How do you hold on to a surface that is oily in one place and charged in the next? Our target, the ribonuclease VapC from Phyllobacteriaceae, offers aromatic and aliphatic side chains on helices, acidic groups close by, and loops with exposed backbone. A binder has to cover the first without stranding the others away from water.

Here is the target: MSVVVDCSVTLSWYLDDETEPLSILIEDHVAEHGAVIPFHWHAEMANGLLMAVRRGRIAYGFIRRAFAQFEELTIVIDDESRHAAKDAAISLGQEHRLSVYDALYLETAMRRGLPLATFDKALQRAAQVAGVPIFQSANP

And here is our starting binder, a nanobody: DVQLQASGGGSVQAGGSLRLSCVASQNISSFYNVGWYRQVPGSQRERVALIKRGLTIYAGSVEGRFTISRDNAKNSIYLQMNNLKPEDSAVYYCRAAGLSDYWGQGTQVTVSS

Structure prediction before any mutation:
Amino acid sequence: MSVVVDCSVTLSWYLDDETEPLSILIEDHVAEHGAVIPFHWHAEMANGLLMAVRRGRIAYGFIRRAFAQFEELTIVIDDESRHAAKDAAISLGQEHRLSVYDALYLETAMRRGLPLATFDKALQRAAQVAGVPIFQSANP
Amino acid sequence: DVQLQASGGGSVQAGGSLRLSCVASQNISSFYNVGWYRQVPGSQRERVALIKRGLTIYAGSVEGRFTISRDNAKNSIYLQMNNLKPEDSAVYYCRAAGLSDYWGQGTQVTVSS
């Protein structure tokens, strides 16, 4: 079963100084079953990696290697999220007090009937209210 | 459990090289996150180099100068440090992490200008 992942998860694979068990489990699940991302994930991921370069946590050249590794995974861009950005994601953002960027992850998970993997607590709370399963340990 | 023994530190002039070694007491092939960290007194420990699922990740300040490697047959992790600078002076710690998290005791690197 696939999963919608946000950047709090995918950045944690490269930027956390301590390994979180759940981060490892999500990474293993995505390697085996793939993931779904909304259209804006690449920009958010690129920005997160670029900020890490500016803070000295990774080298600039690593950005290209990180994206090359993602291309080896089965990660599907959800094209419908482009339409959701000016419609359902705005409504969800207002309802749950999320940015549109975060609401897009919730909207994509809702529409595709997939669990959501995120470490963002506000997004986790919104998913629970919306009836979207949060990916957790030992429940692949 | 697993014990990590770091060695290879020492004093060297700027521009010099050192090779750090870290030997594990048992098999580390199951640890997907192995790396080197460093700490100067009064600062937080910082990641220097990491091997994660075959991908190498370096801090920006050491890229092109440092190379991390592992030899699973010897249960060893290495850090080759070239073109050393005074700001590289620190205690260097190796780490092997998976479901459990293990650290070496550290080895001092001192680079004089």
């Amino acid at each position: 079963m696939s999963v919608v992942v946000d950047c709090s998860v995918t950045l944690s694979w490269y930027l956390d100084d301590e390994t979180e068990p759940l981060s490892i489990l999500i990474e293993d699940h995505v390697a085996e079953h793939g993931a779904v991302i909304p259209f804006h994930w690449h920009a958010e991921m690129a920005n997160g990696l670029l900020m890490a370069v500016r803070r000295g946590r990774i080298a600039y050249g690593f950005i290209r290697r990180a994206f090359a590794q993602f291309e080896e995974l089965t990660i599907v861009i959800d094209d419908e999220s482009r339409h959701a950005a000016k419609d359902a994601a705005i409504s969800l953002g207002q309802e749950h007090r999320l940015s549109v960027y975060d609401a897009l992850y919730l909207e994509t998970a809702m529409r595709r009937g997939l669990p959501l993997a995120t470490f963002d607590k506000a997004l986790q709370r919104a998913a629970q209210v919306a009836g979207v399963p949060i990916f957790q340990s030992a429940n692949p | 459990d697993v014990q990590l023994q770091a060695s290879g530190g020492g004093s060297v002039q700027a521009g010099g090289s050192l090779r750090l070694s870290c030997v594990a007491s048992q098999n580390i092939s199951s640890f997907y996150n192995v790396g080197w960290y460093r700490q100067v007194p009064g600062s937080q420990r910082e990641r220097v180099a990491l091997i994660k699922r075959g991908l190498t990740i370096y801090a920006g300040s050491v890229e092109g100068r440092f190379t991390i490697s592992r030899d699973n047959a010897k249960n060893s992790i290495y850090l080759q440090m070239n073109n050393l600078k005074p700001e590289d002076s620190a205690v260097y710690y190796c780490r092997a992490a998976g479901l459990s998290d293990y650290w070496g005791q550290g080895t001092q690197v001192t680079v004089s200008s």

We number residues sequentially along each chain, without an antibody numbering scheme. Every structure and binding effect you will meet is computed, and none is measured.

## Positions 32 and 98

We begin with Tyr32 to His in the binder's CDR1 and Gly98 to Tyr in CDR3, for a predicted gain in affinity. Gly98 only grazes the target's Thr19 and Ile24. Tyrosine lays its ring against Ile24 and hydrogen-bonds to Asp28, suiting both sides of this helix's chemistry, and the binder's Leu99 now reaches Ile24 too. Position 32 goes from no lasting contact to brushing Asp28. The swaps come together, so we cannot divide the credit. We keep both.

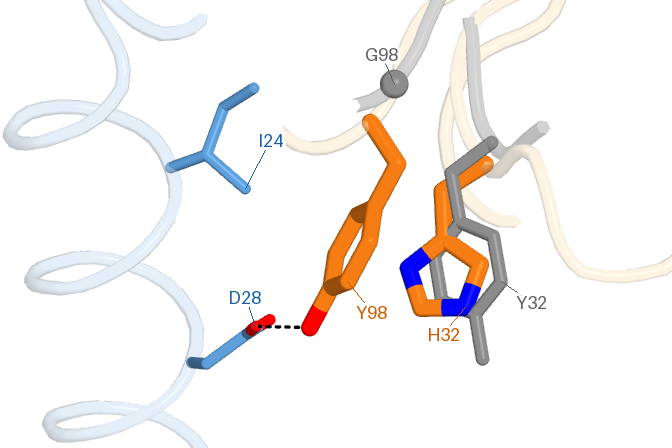
Gly98 to Tyr and Tyr32 to His beside the target's Ile24 and Asp28, with old side chains gray, new ones orange and target residues blue. In every panel, a dashed line is a polar contact in that particular model; only those that persist from model to model count as bonds in the text.

## Positions 57 and 99

Now take Ile57 to Met in CDR2 and Leu99 to Pro in CDR3. The modelled hold is far looser than in the best design so far, with no reliable placement on the target. Ile57 normally rests against the target's Tyr14, Ile58 and Phe62, and Leu99 against Ile24 and Leu25. Methionine is floppier and proline constrains the backbone, so either could upset a hydrophobic contact. We drop both.

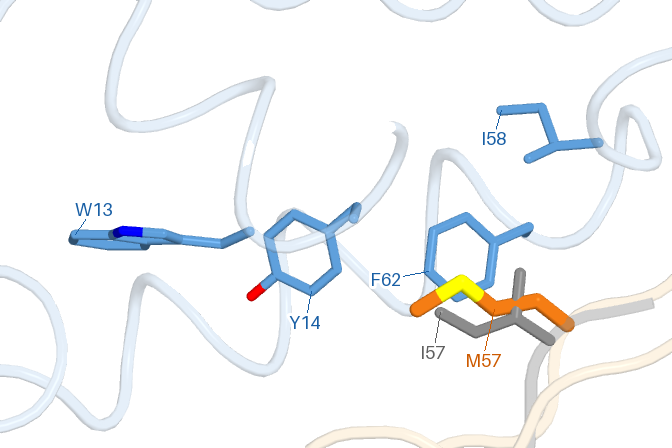
Ile57 to Met, with the target's Trp13, Tyr14, Ile58 and Phe62.

## Position 98

After Tyr98 to Ile, predicted binding is far worse than that of the best design so far. The mutant finds no convincing pose. Isoleucine is hydrophobic enough for the target's Ile24, but it has neither the ring's reach nor a hydroxyl for Asp28, which suggests that oiliness alone is insufficient here. Tyr98 stays.

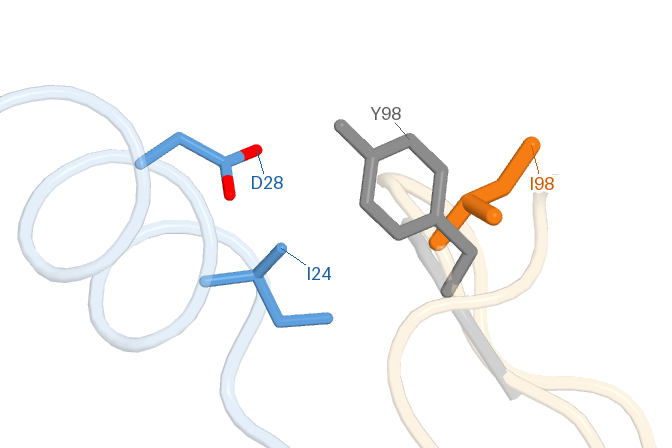
Tyr98 to Ile near the target's Ile24 and Asp28.

## Position 52

With Lys52 to His in CDR2, computed binding rises sharply. Lysine touches the target's Trp13, hydrogen-bonds to its backbone and forms a salt bridge with Glu27. Histidine keeps both Trp13 contacts, trades the salt bridge for a hydrogen bond and adds packing against Tyr14. The binder's Arg53 and Asp101 also gain hydrogen bonds, to the backbones of the target's Ile24 and Thr19 respectively. A compact polar ring seems to suit this meeting of aromatic and acidic groups. We carry His52 forward.

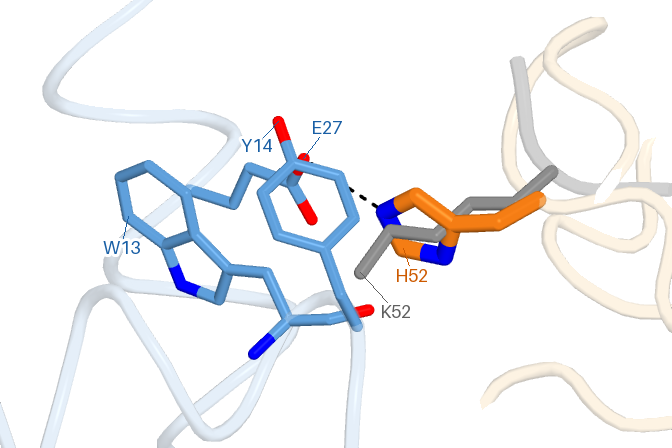
Lys52 to His among the target's Trp13, Tyr14 and Glu27.

## Positions 52 and 59

The short version for His52 to Tyr with Ala59 to Asn, both in CDR2: much weaker binding is expected. No dependable pose emerges. Tyrosine is larger than histidine and lacks its ring nitrogens, so it may be unable to serve both the target's Trp13 backbone and Glu27. But asparagine could also crowd the target's Gly56 and Arg57, which alanine just skims. Neither swap is kept.

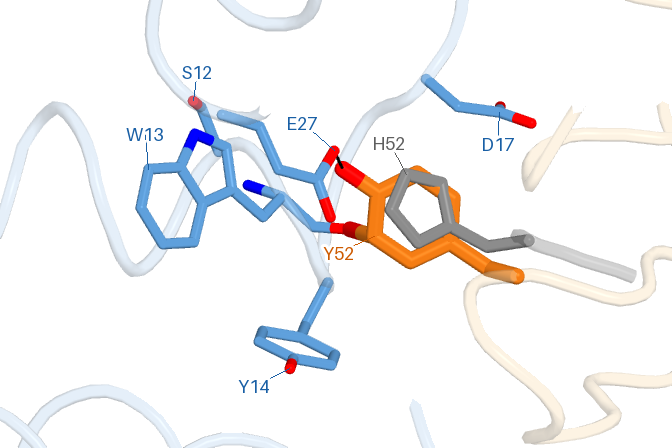
His52 to Tyr, with the target's Ser12, Trp13, Tyr14, Asp17 and Glu27.

## Positions 53 and 101

With Arg53 to Leu in CDR2 and Asp101 to Ser in CDR3, the binder is predicted to bind far worse. Its position on the target becomes uncertain. Leucine cannot reproduce arginine's salt bridges to the target's Glu27 and Asp28, and serine may be too short for aspartate's hydrogen bonds to Thr19. Either loss could matter, and we restore both residues.

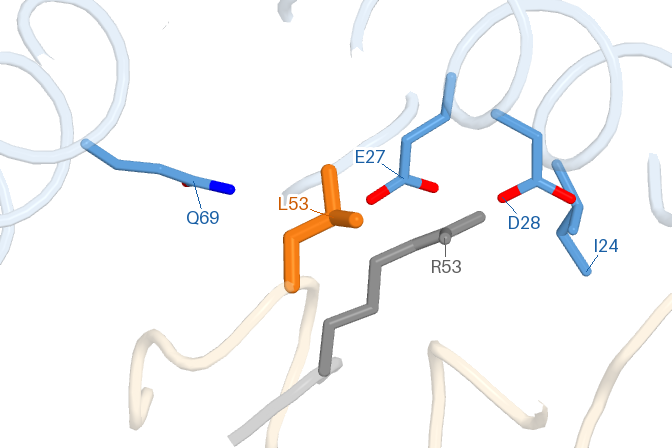
Arg53 to Leu near the target's Ile24, Glu27, Asp28 and Gln69.

## Position 101

Asp101 to Gly, on its own, gives a large predicted loss in affinity. There is no trustworthy pose to inspect. Aspartate sits against the target's Thr19 and hydrogen-bonds to both its side chain and its backbone. Glycine presumably gives up that anchor and may loosen CDR3 as well, so Asp101 stays.

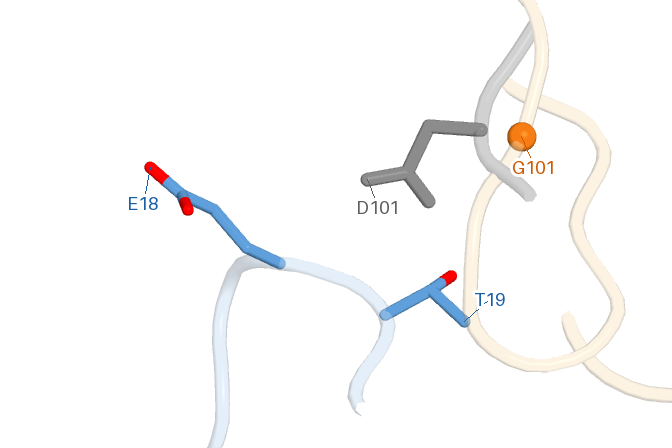
Asp101 to Gly, laid onto the earlier design's pose, with the target's Glu18 and Thr19.

## Positions 59 and 100

Next come Ala59 to Thr in CDR2 and Ser100 to Leu in CDR3, and the modelled hold is looser. Threonine turns a glancing contact into a hydrogen bond with the target's Gly56 backbone, while leucine loses serine's faint touch on Thr19. Other contacts appear, including the binder's Tyr37 with the target's Asp17 backbone, but His52 stops packing against the target's Trp13 and Arg53 releases the Ile24 backbone. These mixed changes do not explain the result, and we set the mutant aside.

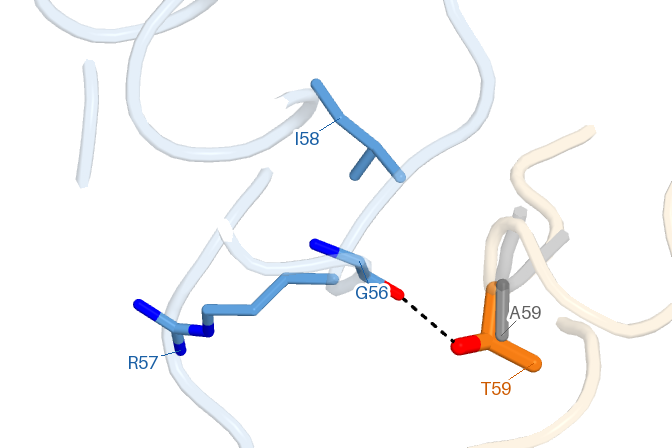
Ala59 to Thr beside the target's Gly56, Arg57 and Ile58.

## Positions 53 and 59

After Arg53 to Lys and Ala59 to Ser, computed binding is far below that of the best design so far. Lysine still leans on the target's Glu27, but loses both salt bridges and the hydrogen bond to the Ile24 backbone. Charge alone may not replace arginine's broad, forked tip. Serine, meanwhile, makes no lasting contact, and the binder's Gly60 loses its backbone hydrogen bond to the target's Gly56. Either could be responsible, and both swaps go.

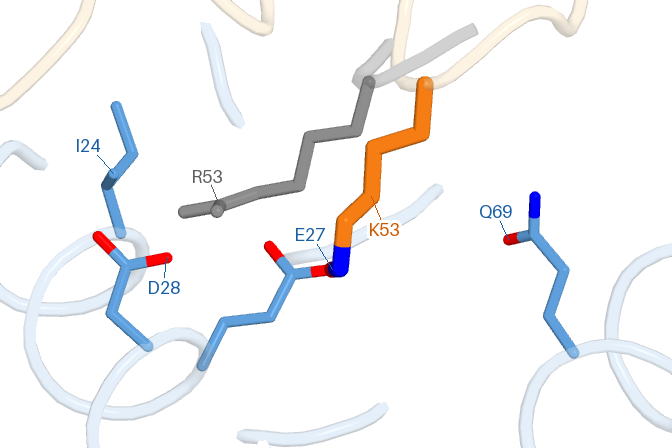
Arg53 to Lys, with the target's Ile24, Glu27, Asp28 and Gln69.

## Positions 97 and 100

With Ala97 to Tyr and Ser100 to Asp in CDR3, predicted binding rises. Alanine scarcely reaches the target's Thr19, whereas tyrosine presses against it, plausibly filling unused space. Asp100 gives up serine's light contact with Thr19. The binder's Tyr98 gains packing against the target's Asp28, although Tyr37 leaves Asp17 and Asp101 loses its bond to the Thr19 backbone. We adopt the pair.

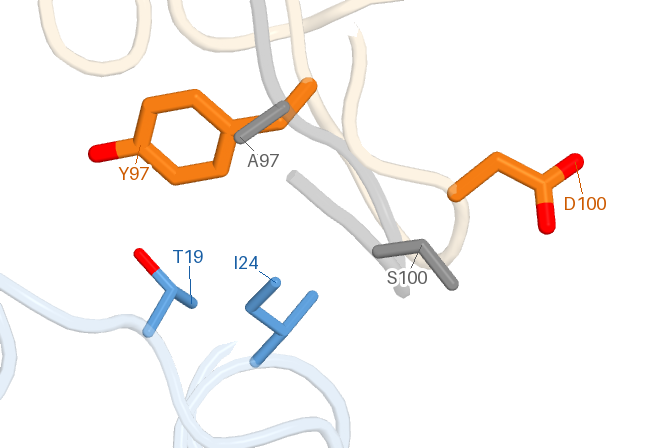
Ala97 to Tyr and Ser100 to Asp, with the target's Thr19 and Ile24.

## Positions 55 and 59

For Leu55 to Ile with Ala59 to Trp, both in CDR2, the forecast is much poorer binding. The mutant cannot be placed with confidence. Leu55 normally lies against the target's Phe62 and Gln69, and isoleucine's earlier branch may fit differently. Tryptophan brings great bulk to a spot where alanine skims the target's loop from Gly56 to Ala59. We keep neither.

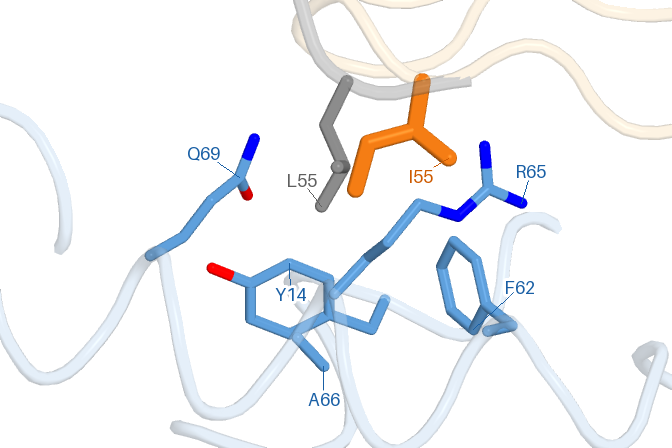
Leu55 to Ile near the target's Tyr14, Phe62, Arg65, Ala66 and Gln69.

## Positions 55 and 59 again

With Leu55 to Phe and Ala59 to Ser, the binder is expected to bind far worse. Yet phenylalanine keeps leucine's partners and adds the target's Tyr14, Arg65 and Ala66, while serine, like alanine, only brushes the target's loop. The contacts do not account for the loss, and touching more residues need not mean fitting better. Both swaps are dropped.

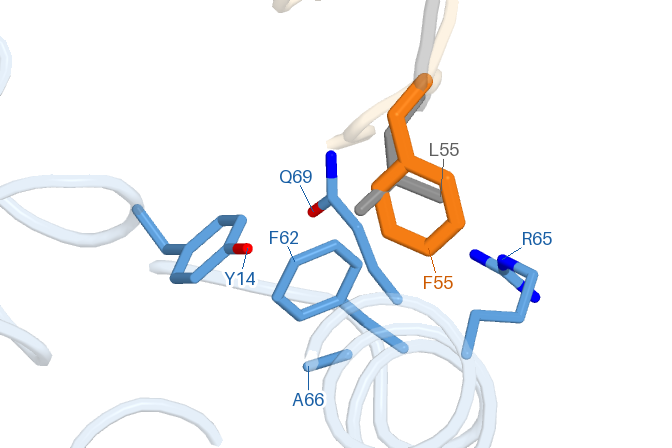
Leu55 to Phe among the target's Tyr14, Phe62, Arg65, Ala66 and Gln69.

## Position 97

Tyr97 to Ile brings a large loss in computed affinity. No credible pose remains. Tyrosine's flat ring rests on the target's Thr19, and a shorter, branched side chain probably cannot cover it in the same way. Tyr97 stays.

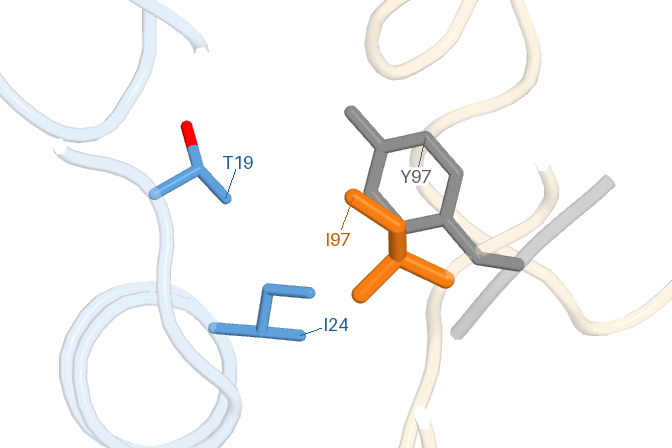
Tyr97 to Ile near the target's Thr19 and Ile24.

## Positions 57 and 97

Try Ile57 to Val with Tyr97 to Gln, and the predicted hold is far looser. Valine keeps the target's Ile58 and Phe62 but no longer reaches Tyr14. Glutamine trades packing on Thr19 for a hydrogen bond to its backbone and contact with Ile24. Elsewhere, the binder's Tyr37 and Leu55 gain contacts while Arg53 loses one. Thinner packing at either swapped position is a plausible cause, and we discard the mutant.

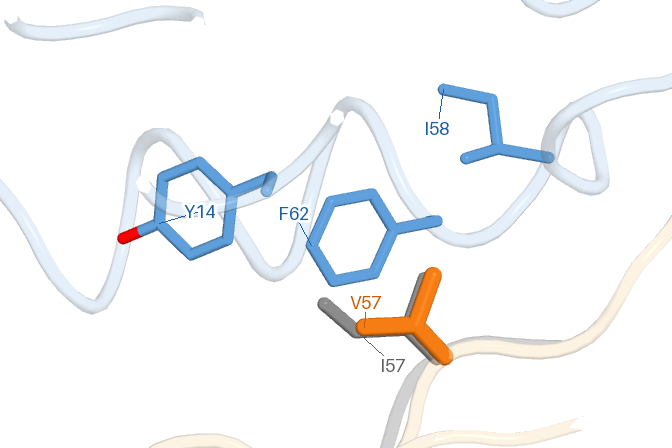
Ile57 to Val, with the target's Tyr14, Ile58 and Phe62.

## Positions 53 and 57

After Arg53 to Lys and Ile57 to Trp, modelled binding is far worse than that of the best design so far. The pose is again unresolved. Lysine may fail to span the target's Glu27 and Asp28, and tryptophan may overfill isoleucine's place among Tyr14, Ile58 and Phe62. We cannot separate the two, and keep neither.

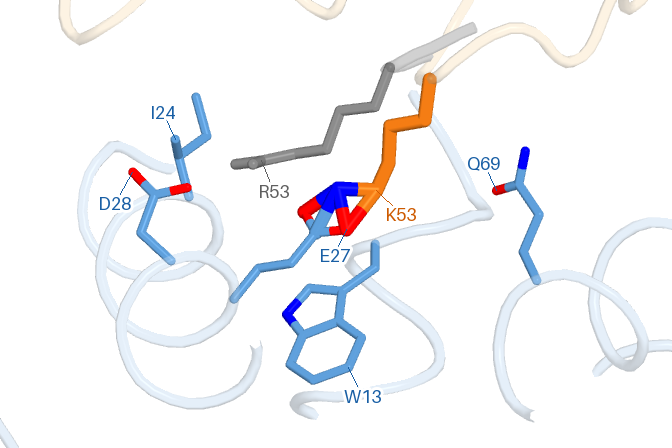
Arg53 to Lys near the target's Trp13, Ile24, Glu27, Asp28 and Gln69.

## Positions 31 and 33

With Phe31 to Lys and Asn33 to Ser in CDR1, predicted binding rises. Neither position makes lasting contact with the target, before or after. Elsewhere, the binder's Tyr97 gains packing against the target's Ile24, Arg53 trades its bond to the Ile24 backbone for one from its own backbone to Gln69, and His52 stops packing against Trp13. The effect may be indirect, through loop shape or charge, but the contacts do not settle it. We keep both swaps.

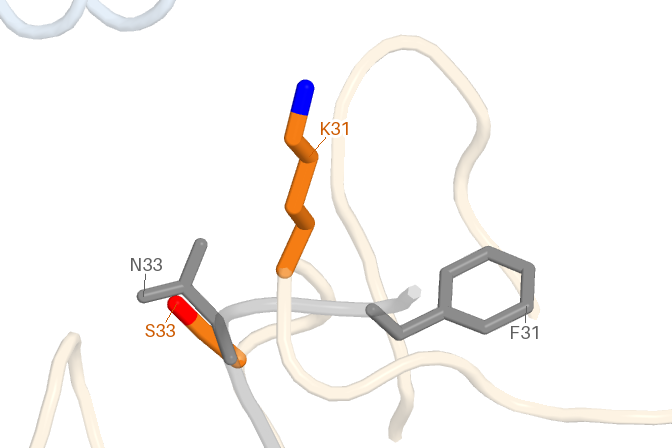
Phe31 to Lys and Asn33 to Ser, with no target residue close enough to be drawn.

## What the target wants

That mutant is our best design overall, with a confidently modelled interface and far better predicted binding than the start. It carries Lys31, His32, Ser33, His52, Tyr97, Tyr98 and Asp100.

Here is its sequence: DVQLQASGGGSVQAGGSLRLSCVASQNISSKHSVGWYRQVPGSQRERVALIHRGLTIYAGSVEGRFTISRDNAKNSIYLQMNNLKPEDSAVYYCRAYYLDDYWGQGTQVTVSS

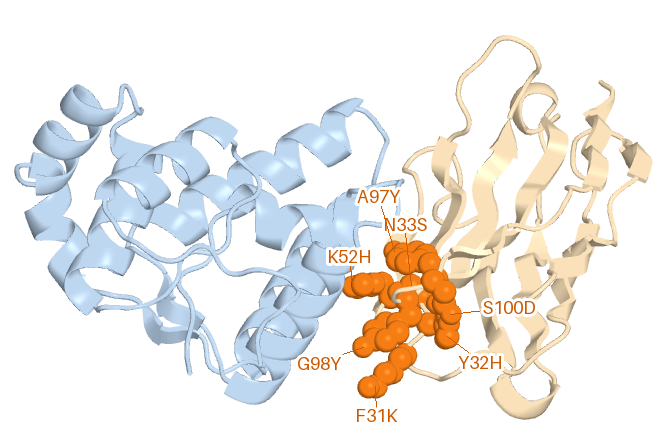
The whole final complex, with the target pale blue, the binder pale orange and side chains that differ from the start as orange spheres.

In CDR2, the predictions favor a small polar ring, His52, between the target's Trp13, Tyr14 and Glu27. They also favor keeping Arg53 across the target's acidic pair, Glu27 and Asp28, and medium aliphatic side chains, Leu55 and Ile57, against Tyr14 and Phe62, although these three are only ever changed alongside another swap.

In CDR3, they favor Tyr97 over the target's Thr19 and Ile24, Tyr98 with its ring on Ile24 and hydroxyl at Asp28, and Asp101 hydrogen-bonded to Thr19, with Leu99 covering Pro21, Ile24 and Leu25. Around these, the binder's Arg47, Tyr58, Gly60 and Arg95 hydrogen-bond to the target's backbone.

The predictions argue against replacing either of those tyrosines with isoleucine or stripping the side chain from position 101. They also suggest leaving the binder's Ala59 small, since every mutant that changes it fares worse, though always with a second swap. Above all, they favor matching shape and hydrogen bonding together over simply adding bulk or contacts.